Q: How does a small helical binder grip a site where acidic and basic side chains mingle with tyrosines and exposed loop backbone? The target is a 2'-5' RNA ligase family protein from Bacillaceae.

Target: MYAVIALFDATLEQKIKKIWEGLESNKISYYAQEVEDRVPHITIASYKEIPVKNFINEIEIFYKNKRQVQLDFQTIGSFVSTRTLFYSPTVTKELMDFHSNHHHHHQYFASYNKEEDSLYLPRKWVPHCTLANRLSQEKLQEAYSYCLEINEKIEGKINRIGLIKIDGSKCAPVIYSQSLIER

Starting minibinder: GESAEEILARMEEQAAQAENPEELADVFSAFFQLIADRGLKDEVSLDELRQRLRDASPFGEEAFEDRWL

Co-folded model of the target and the binder:
């Protein structure tokens, strides 16, 4: 399986990693440790087995001239079915276009999407950066309370696109990444 | 308390009862948290935990893929 992920500037990435570390040190969640190379991100799309070399060429051509996207994380959300805690970015036109333009331009790969009802598809997308996943109800409440005490503004930019390979091993390597153009 | 092997045995029992990939993903998360909370991560590798879940359930491959998104 593969995923196209939006990656953050170094400052925002470190802010999220520090939150992950805080959840770990308080014995609330170990989400970041469940995968060795896990990095903060927003998932744009997920795919089954794709012709990966061809797909990398297509995303390279598409993204080489795409601009960075501002992110402002002022919302804490949760997916009910998976007891996921996440930051949701302000839903700007630029962010929504970034996602919809990916799927529209790469519509020939739509048959490789992970599932038909994926929350990463157009009209179903809830943009989010995961803080913890599959928590008990008690741990979910603790994680929410922990994040509410953070006084720091959580803002930055999507400045890169990445392709990760997911095969059920302890790692999901970024097998391709590309910088976006500064605004 | 409970040894790492006793925890893994309970995990395998619950994994065998999982009826879909979502239930198996919940089993993994619960037992990884238990192992980590007890300071047992050095005794049970992530690869060993994953392999035991794959051996105990037909849903192991699909359950682990979902953890990345």
């Amino acid at each position: 399986m593969y995923a196209v992920i939006a990656l953050f500037d170094a400052t925002l990435e470190q802010k999220i990693k520090k939150i992950w570390e805080g959840l770990e040190s308080n014995k609330i969640s170990y989400y970041a440790q469940e995968v060795e190379d896990r990095v903060p991100h927003i998932t744009i799309a997920s795919y089954k087995e794709i012709p990966v070399k061809n797909f990398i060429n297509e995303i390279e051509i598409f993204y080489k001239n795409k601009r960075q996207v501002q992110l402002d994380f002022q919302t804490i959300g949760s997916f009910v079915s998976t007891r996921t805690l996440f930051y949701s970015p302000t839903v700007t036109k630029e962010l929504m276009d970034f996602h919809s333009n990916h799927h529209h331009h790469h519509q020939y790969f739509a048959s490789y999407n992970k599932e038909e009802d994926s929350l990463y598809l157009p009209r179903k997308w809830v943009p989010h950066c995961t803080l913890a996943n599959r928590l008990s109800q008690e741990k979910l409440q603790e994680a929410y309370s922990y994040c509410l005490e953070i006084n720091e503004k959580i803002e930055g930019k999507i400045n890169r696109i990445g392709l990760i390979k997911i095969d059920g091993s302890k790692c999901a390597p970024v097998i391709y990444s590309q910088s976006l153009i500064e605004r | 308390g409970e040894s790492a092997e006793e925890i893994l045995a309970r995990m395998e029992e619950q994994a065998a009862q999982a009826e879909n990939p979502e239930e198996l993903a919940d089993v993994f998360s619960a037992f990884f948290q238990l192992i980590a909370d007890r300071g047992l991560k050095d005794e049970v590798s992530l690869d060993e935990l994953r392999q035991r879940l794959r051996d105990a359930s037909p849903f192991g491959e699909e359950a682990f893929e979902d953890r990345w998104l």

A: It has to match charges, offer hydrogen bonds and cover nonpolar patches. All structures and binding effects here are computed predictions, not measurements.

Q: Round one gives the binder valine in place of Ser29 in helix 2 and leucine in place of Phe64 in helix 4. What happens?

A: It comes out ahead in the prediction and becomes the parent, the design that further changes build on. Ser29 only grazes target Glu34 and Arg134, while valine rests against both. Leucine likewise settles onto target Gly168, which phenylalanine merely brushes. Either closer fit could help.

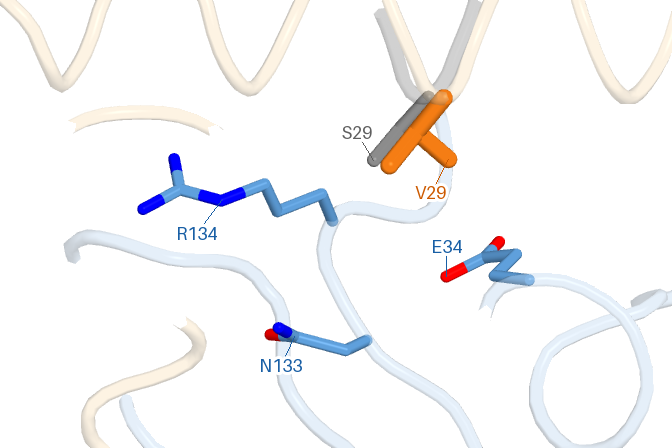
Valine in place of Ser29 near target Glu34, Asn133 and Arg134, with the old side chain gray, the new orange and target residues blue. In every panel, a dashed line is a polar contact in that particular model; the text goes by what most predictions agree on, which may be fewer bonds.

Q: What about lysine in place of Glu22 in helix 2, with arginine in place of Leu46 in helix 3?

A: That pair comes out behind. Arginine gains a salt bridge to target Glu36, but position 22 loses its bridge to target Arg134, as does binder Asp47 to target Lys170. Lysine beside arginine probably suits the site poorly.

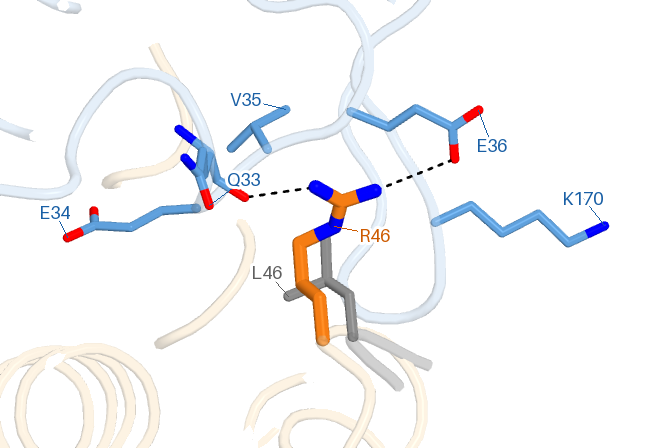
Arginine in place of Leu46, near target Gln33, Glu34, Val35 and Glu36.

Q: And aspartate in place of Glu22, with alanine in place of Trp68 in helix 4?

A: The prediction puts this ahead, so both carry forward. Aspartate preserves the bridge to target Arg134. Position 68 trades a backbone hydrogen bond to target Tyr120 for contact with target Ile166, and binder Arg67 gains bonds to target Glu34 and Arg38. Less bulk may let this end settle better.

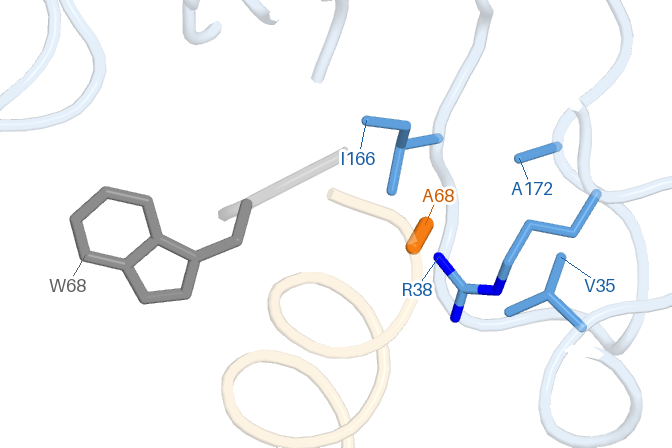
Alanine in place of Trp68 near target Arg38 and Ile166, with the old binder overlaid on the new pose.

Q: Asparagine in place of Arg54 in helix 3, and phenylalanine in place of Leu69 at the tail?

A: They come out about level, and the parent stays. Position 54 loses its hydrogen bond to the backbone of target Gly168. Phenylalanine still touches target Tyr120, but leaves target Met1 and Ile166.

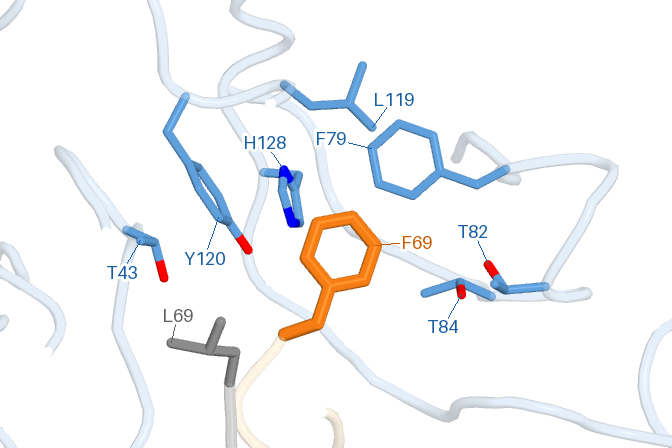
Phenylalanine in place of Leu69, near target Thr43, Phe79 and Tyr120.

Q: Phenylalanine in place of Ala25 and leucine in place of Gln33, both in the binder's helix 2?

A: This round falls far behind, with no reliable predicted pose. In the parent, Ala25 lies against target Arg134, and Gln33 hydrogen-bonds to the backbone of target Ile28. Crowding or a lost bond could be responsible.

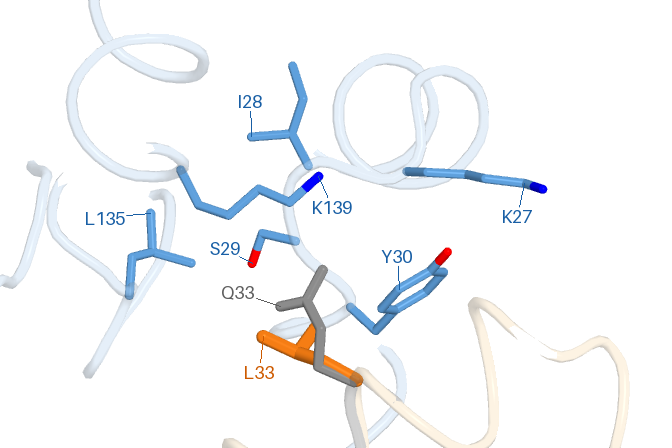
Leucine in place of binder Gln33 near target Ile28 and Tyr30, with the variant overlaid on the parent's pose.

Q: How about tyrosine in place of Phe32 in helix 2 and isoleucine in place of Arg67 in helix 4?

A: Together they come out ahead and are kept. Tyrosine retains the ring's contacts and adds a hydrogen bond to target Gln33. Isoleucine keeps the backbone bond to target Arg38 and gives up the bridge to target Glu34, but removes a positive charge near target Arg134, possibly easing repulsion.

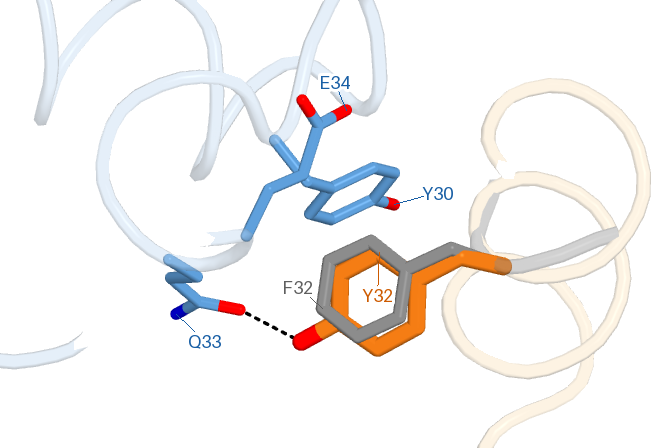
Tyrosine in place of Phe32, near target Tyr30, Gln33 and Glu34.

Q: Glutamate in place of Asp22, with tyrosine in place of Glu65 in helix 4?

A: In the prediction, that comes out behind. Position 22 keeps its bonds, and tyrosine adds one to the backbone of target Asp167. However, binder Leu69 loses contact with target Met1 and Tyr120, which may outweigh the gain.

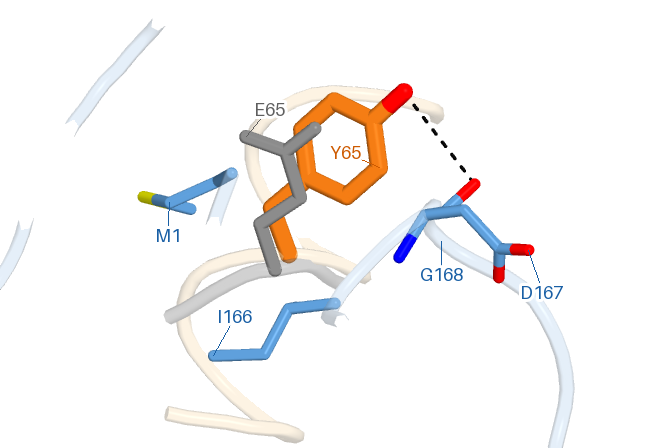
Tyrosine in place of Glu65, near target Met1, Ile166 and Asp167.

Q: Phenylalanine in place of Arg50 in helix 3, and glycine in place of Ile67?

A: These come out far behind. The ring still meets target Ser169 and Lys170, but cannot replace arginine's hydrogen bonds to the backbone of target Glu34 and Lys170. Glycine keeps its backbone bond, yet may loosen helix 4.

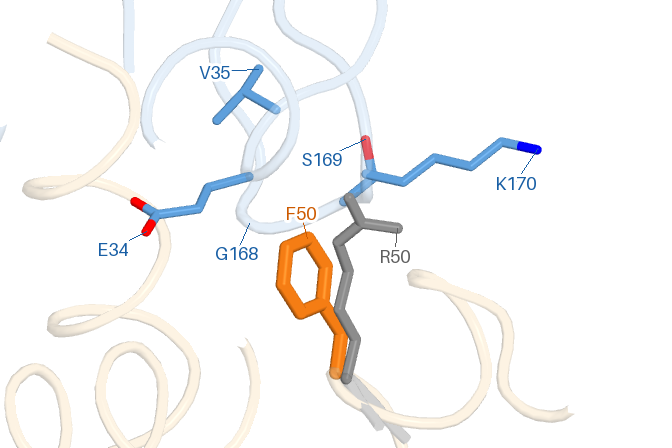
Phenylalanine in place of Arg50, near target Glu34, Ser169 and Lys170.

Q: What of histidine in place of Arg50, with tryptophan in place of Asp66 in helix 4?

A: The prediction is roughly even, so neither is kept. Histidine, unlike phenylalanine, still hydrogen-bonds to the backbone of target Lys170. Tryptophan gives up a salt bridge to target Lys114 and only skims target Arg134.

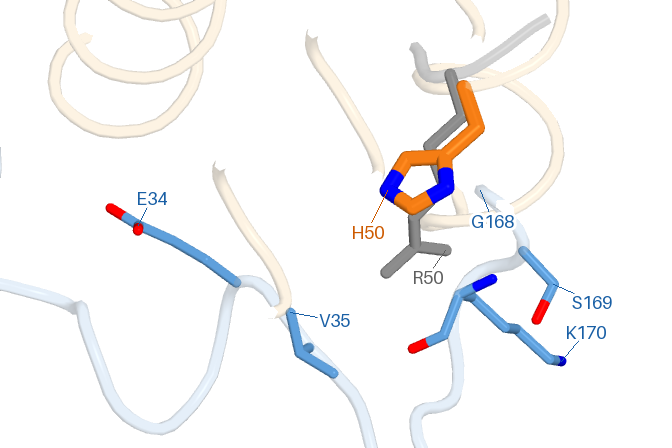
Histidine in place of Arg50, near target Glu34 and Lys170.

Q: Threonine in place of Glu61 and alanine in place of Leu64, both in helix 4?

A: They finish about level with the parent, which stays. Position 61 hardly reaches the target either way, and even alanine maintains contact with target Gly168.

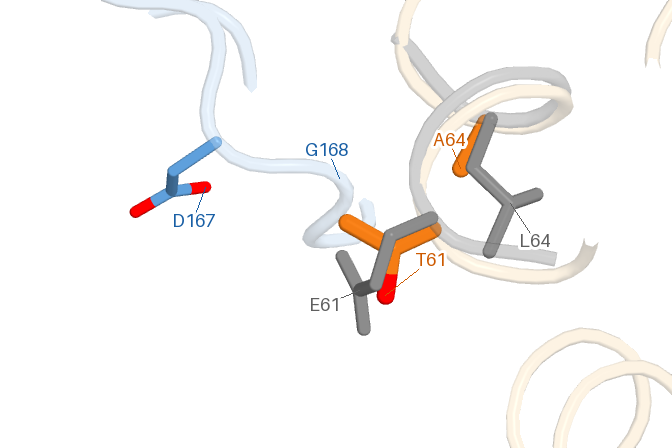
Threonine in place of Glu61 and alanine in place of Leu64, near target Asp167 and Gly168.

Q: Glycine in place of Ala36 in helix 2, aspartate in place of Gly39 in the following loop, and arginine in place of Glu61?

A: The trio comes out ahead and makes the new parent. Aspartate forms a salt bridge to target Lys27 where glycine has no steady contact. Binder positions 36 and 37 exchange packing against target Tyr30 for backbone hydrogen bonds, and binder Asp37 gains a bridge to target Lys139. Position 61 remains peripheral. The polar network plausibly helps, though no change is isolated.

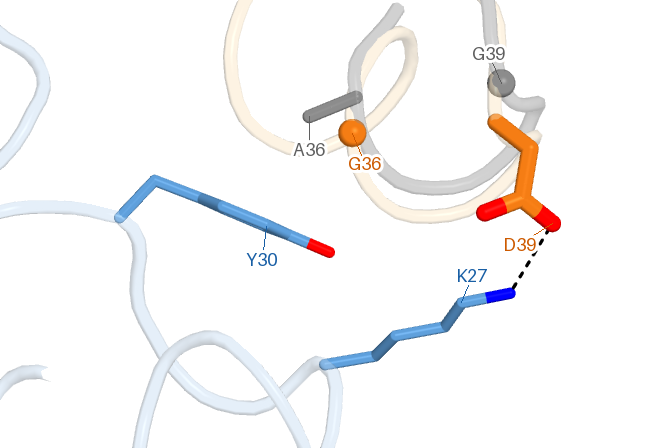
Glycine in place of Ala36 and aspartate in place of Gly39, near target Lys27 and Tyr30.

Q: Leucine in place of binder Gln33, now with tyrosine in place of Arg54?

A: The prediction leaves this far behind. Leucine still touches target Tyr30 and Lys139 but loses the bond to target Ile28, and neighboring hydrogen bonds to that tyrosine vanish. Position 54 loses its bond to target Gly168, but so does the earlier asparagine variant without net cost, so suspicion falls on leucine.

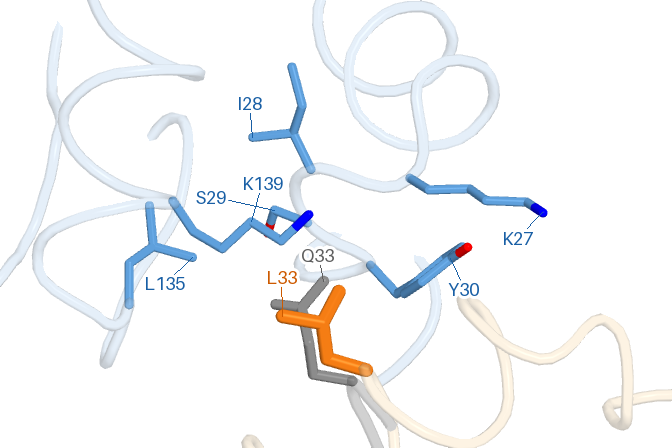
Leucine in place of binder Gln33, near target Ile28, Tyr30 and Lys139.

Q: Tryptophan in place of Asp26 in helix 2, and glutamine in place of Asp47 in helix 3?

A: That is about a tie, leaving the parent unchanged. Salt bridges to target Arg134 and Lys170 give way to packing, with tryptophan also covering target Thr82, Arg83 and Leu135. The added surface may offset the lost charge pairs.

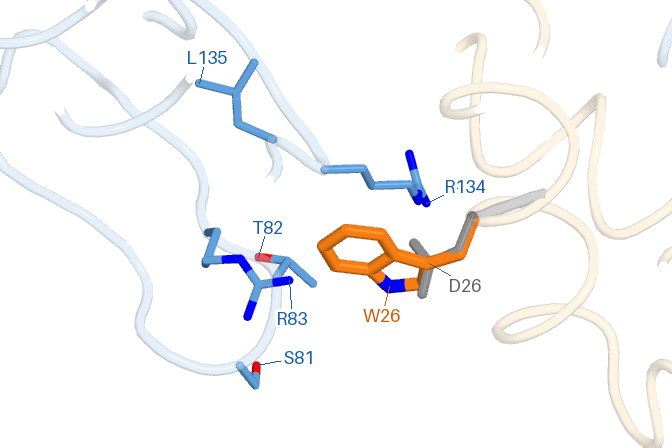
Tryptophan in place of Asp26, near target Thr82, Arg83, Arg134 and Leu135.

Q: Tyrosine in place of binder Gln33, with valine in place of Gly36?

A: This pair comes out behind. Tyrosine hydrogen-bonds to target Ser29 and Tyr30 instead of Ile28. Valine leans on target Tyr30, while binder positions 36 and 37 lose their backbone bonds. The extra bulk may disrupt that network.

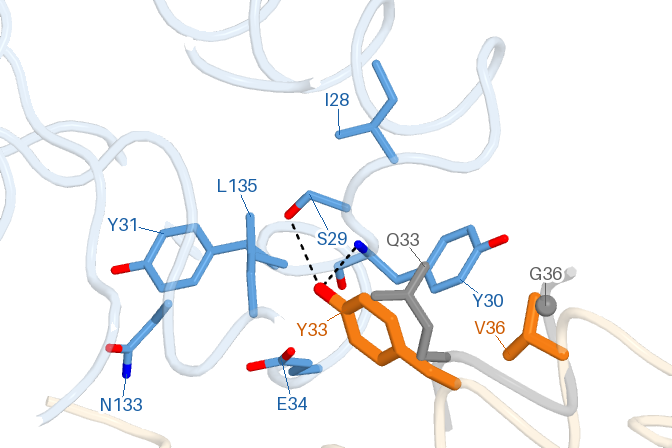
Tyrosine in place of binder Gln33 and valine in place of Gly36, near target Ile28, Ser29 and Tyr30.

Q: Glutamine in place of Arg50, and methionine in place of Leu64?

A: They come out about level and are not adopted. Glutamine bonds to the target backbone at Lys170 instead of Glu34, and methionine covers target Gly168 as leucine does.

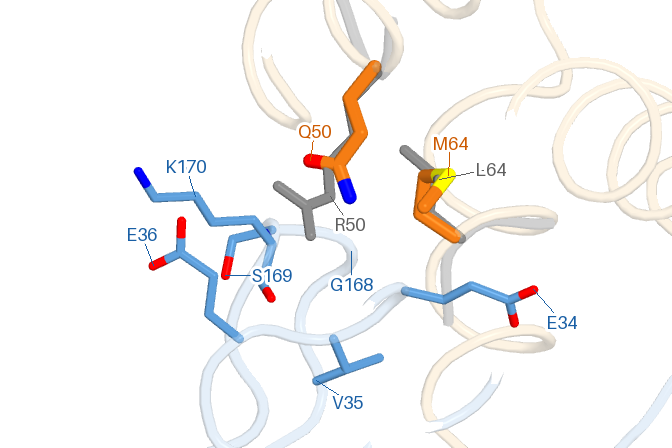
Glutamine in place of Arg50 and methionine in place of Leu64, near target Glu34, Gly168 and Lys170.

Q: Which design leads overall?

A: The parent from round eleven, far ahead of the start in the prediction and with a confidently modelled interface. It carries Asp22, Val29, Tyr32, Gly36, Asp39, Arg61, Leu64, Ile67 and Ala68.

Its sequence: GESAEEILARMEEQAAQAENPDELADVFVAFYQLIGDRDLKDEVSLDELRQRLRDASPFGREALEDIAL

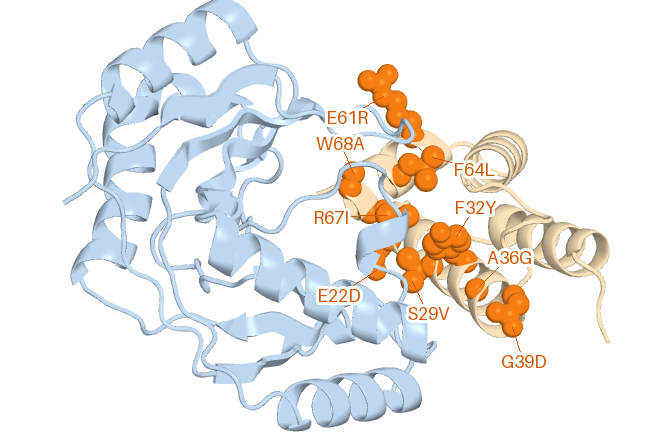
The final complex, with the target pale blue, the binder pale orange and side chains that differ from the start as orange spheres.

Q: So what does this target want from a binder?

A: Since changes come in groups, individual preferences are inferences. The predictions favor acids at binder positions 22, 37 and 39, facing target Arg134, Lys139 and Lys27. Along helix 2 they favor compact valine at 29, an aromatic ring at 32, glutamine at 33 to reach the target backbone, and little bulk at 25 and 36.

Binder position 50 appears to need a hydrogen-bond donor, whether arginine, histidine or glutamine. Near the tail, the predictions favor isoleucine at 67, alanine at 68 and a nonpolar residue at 69 against target Tyr120, while 26, 47, 64 and 66 tolerate variety. They argue against lysine at 22, glycine at 67 and, above all, nonpolar replacements at 33 or 50 that sacrifice hydrogen bonds to the target's backbone.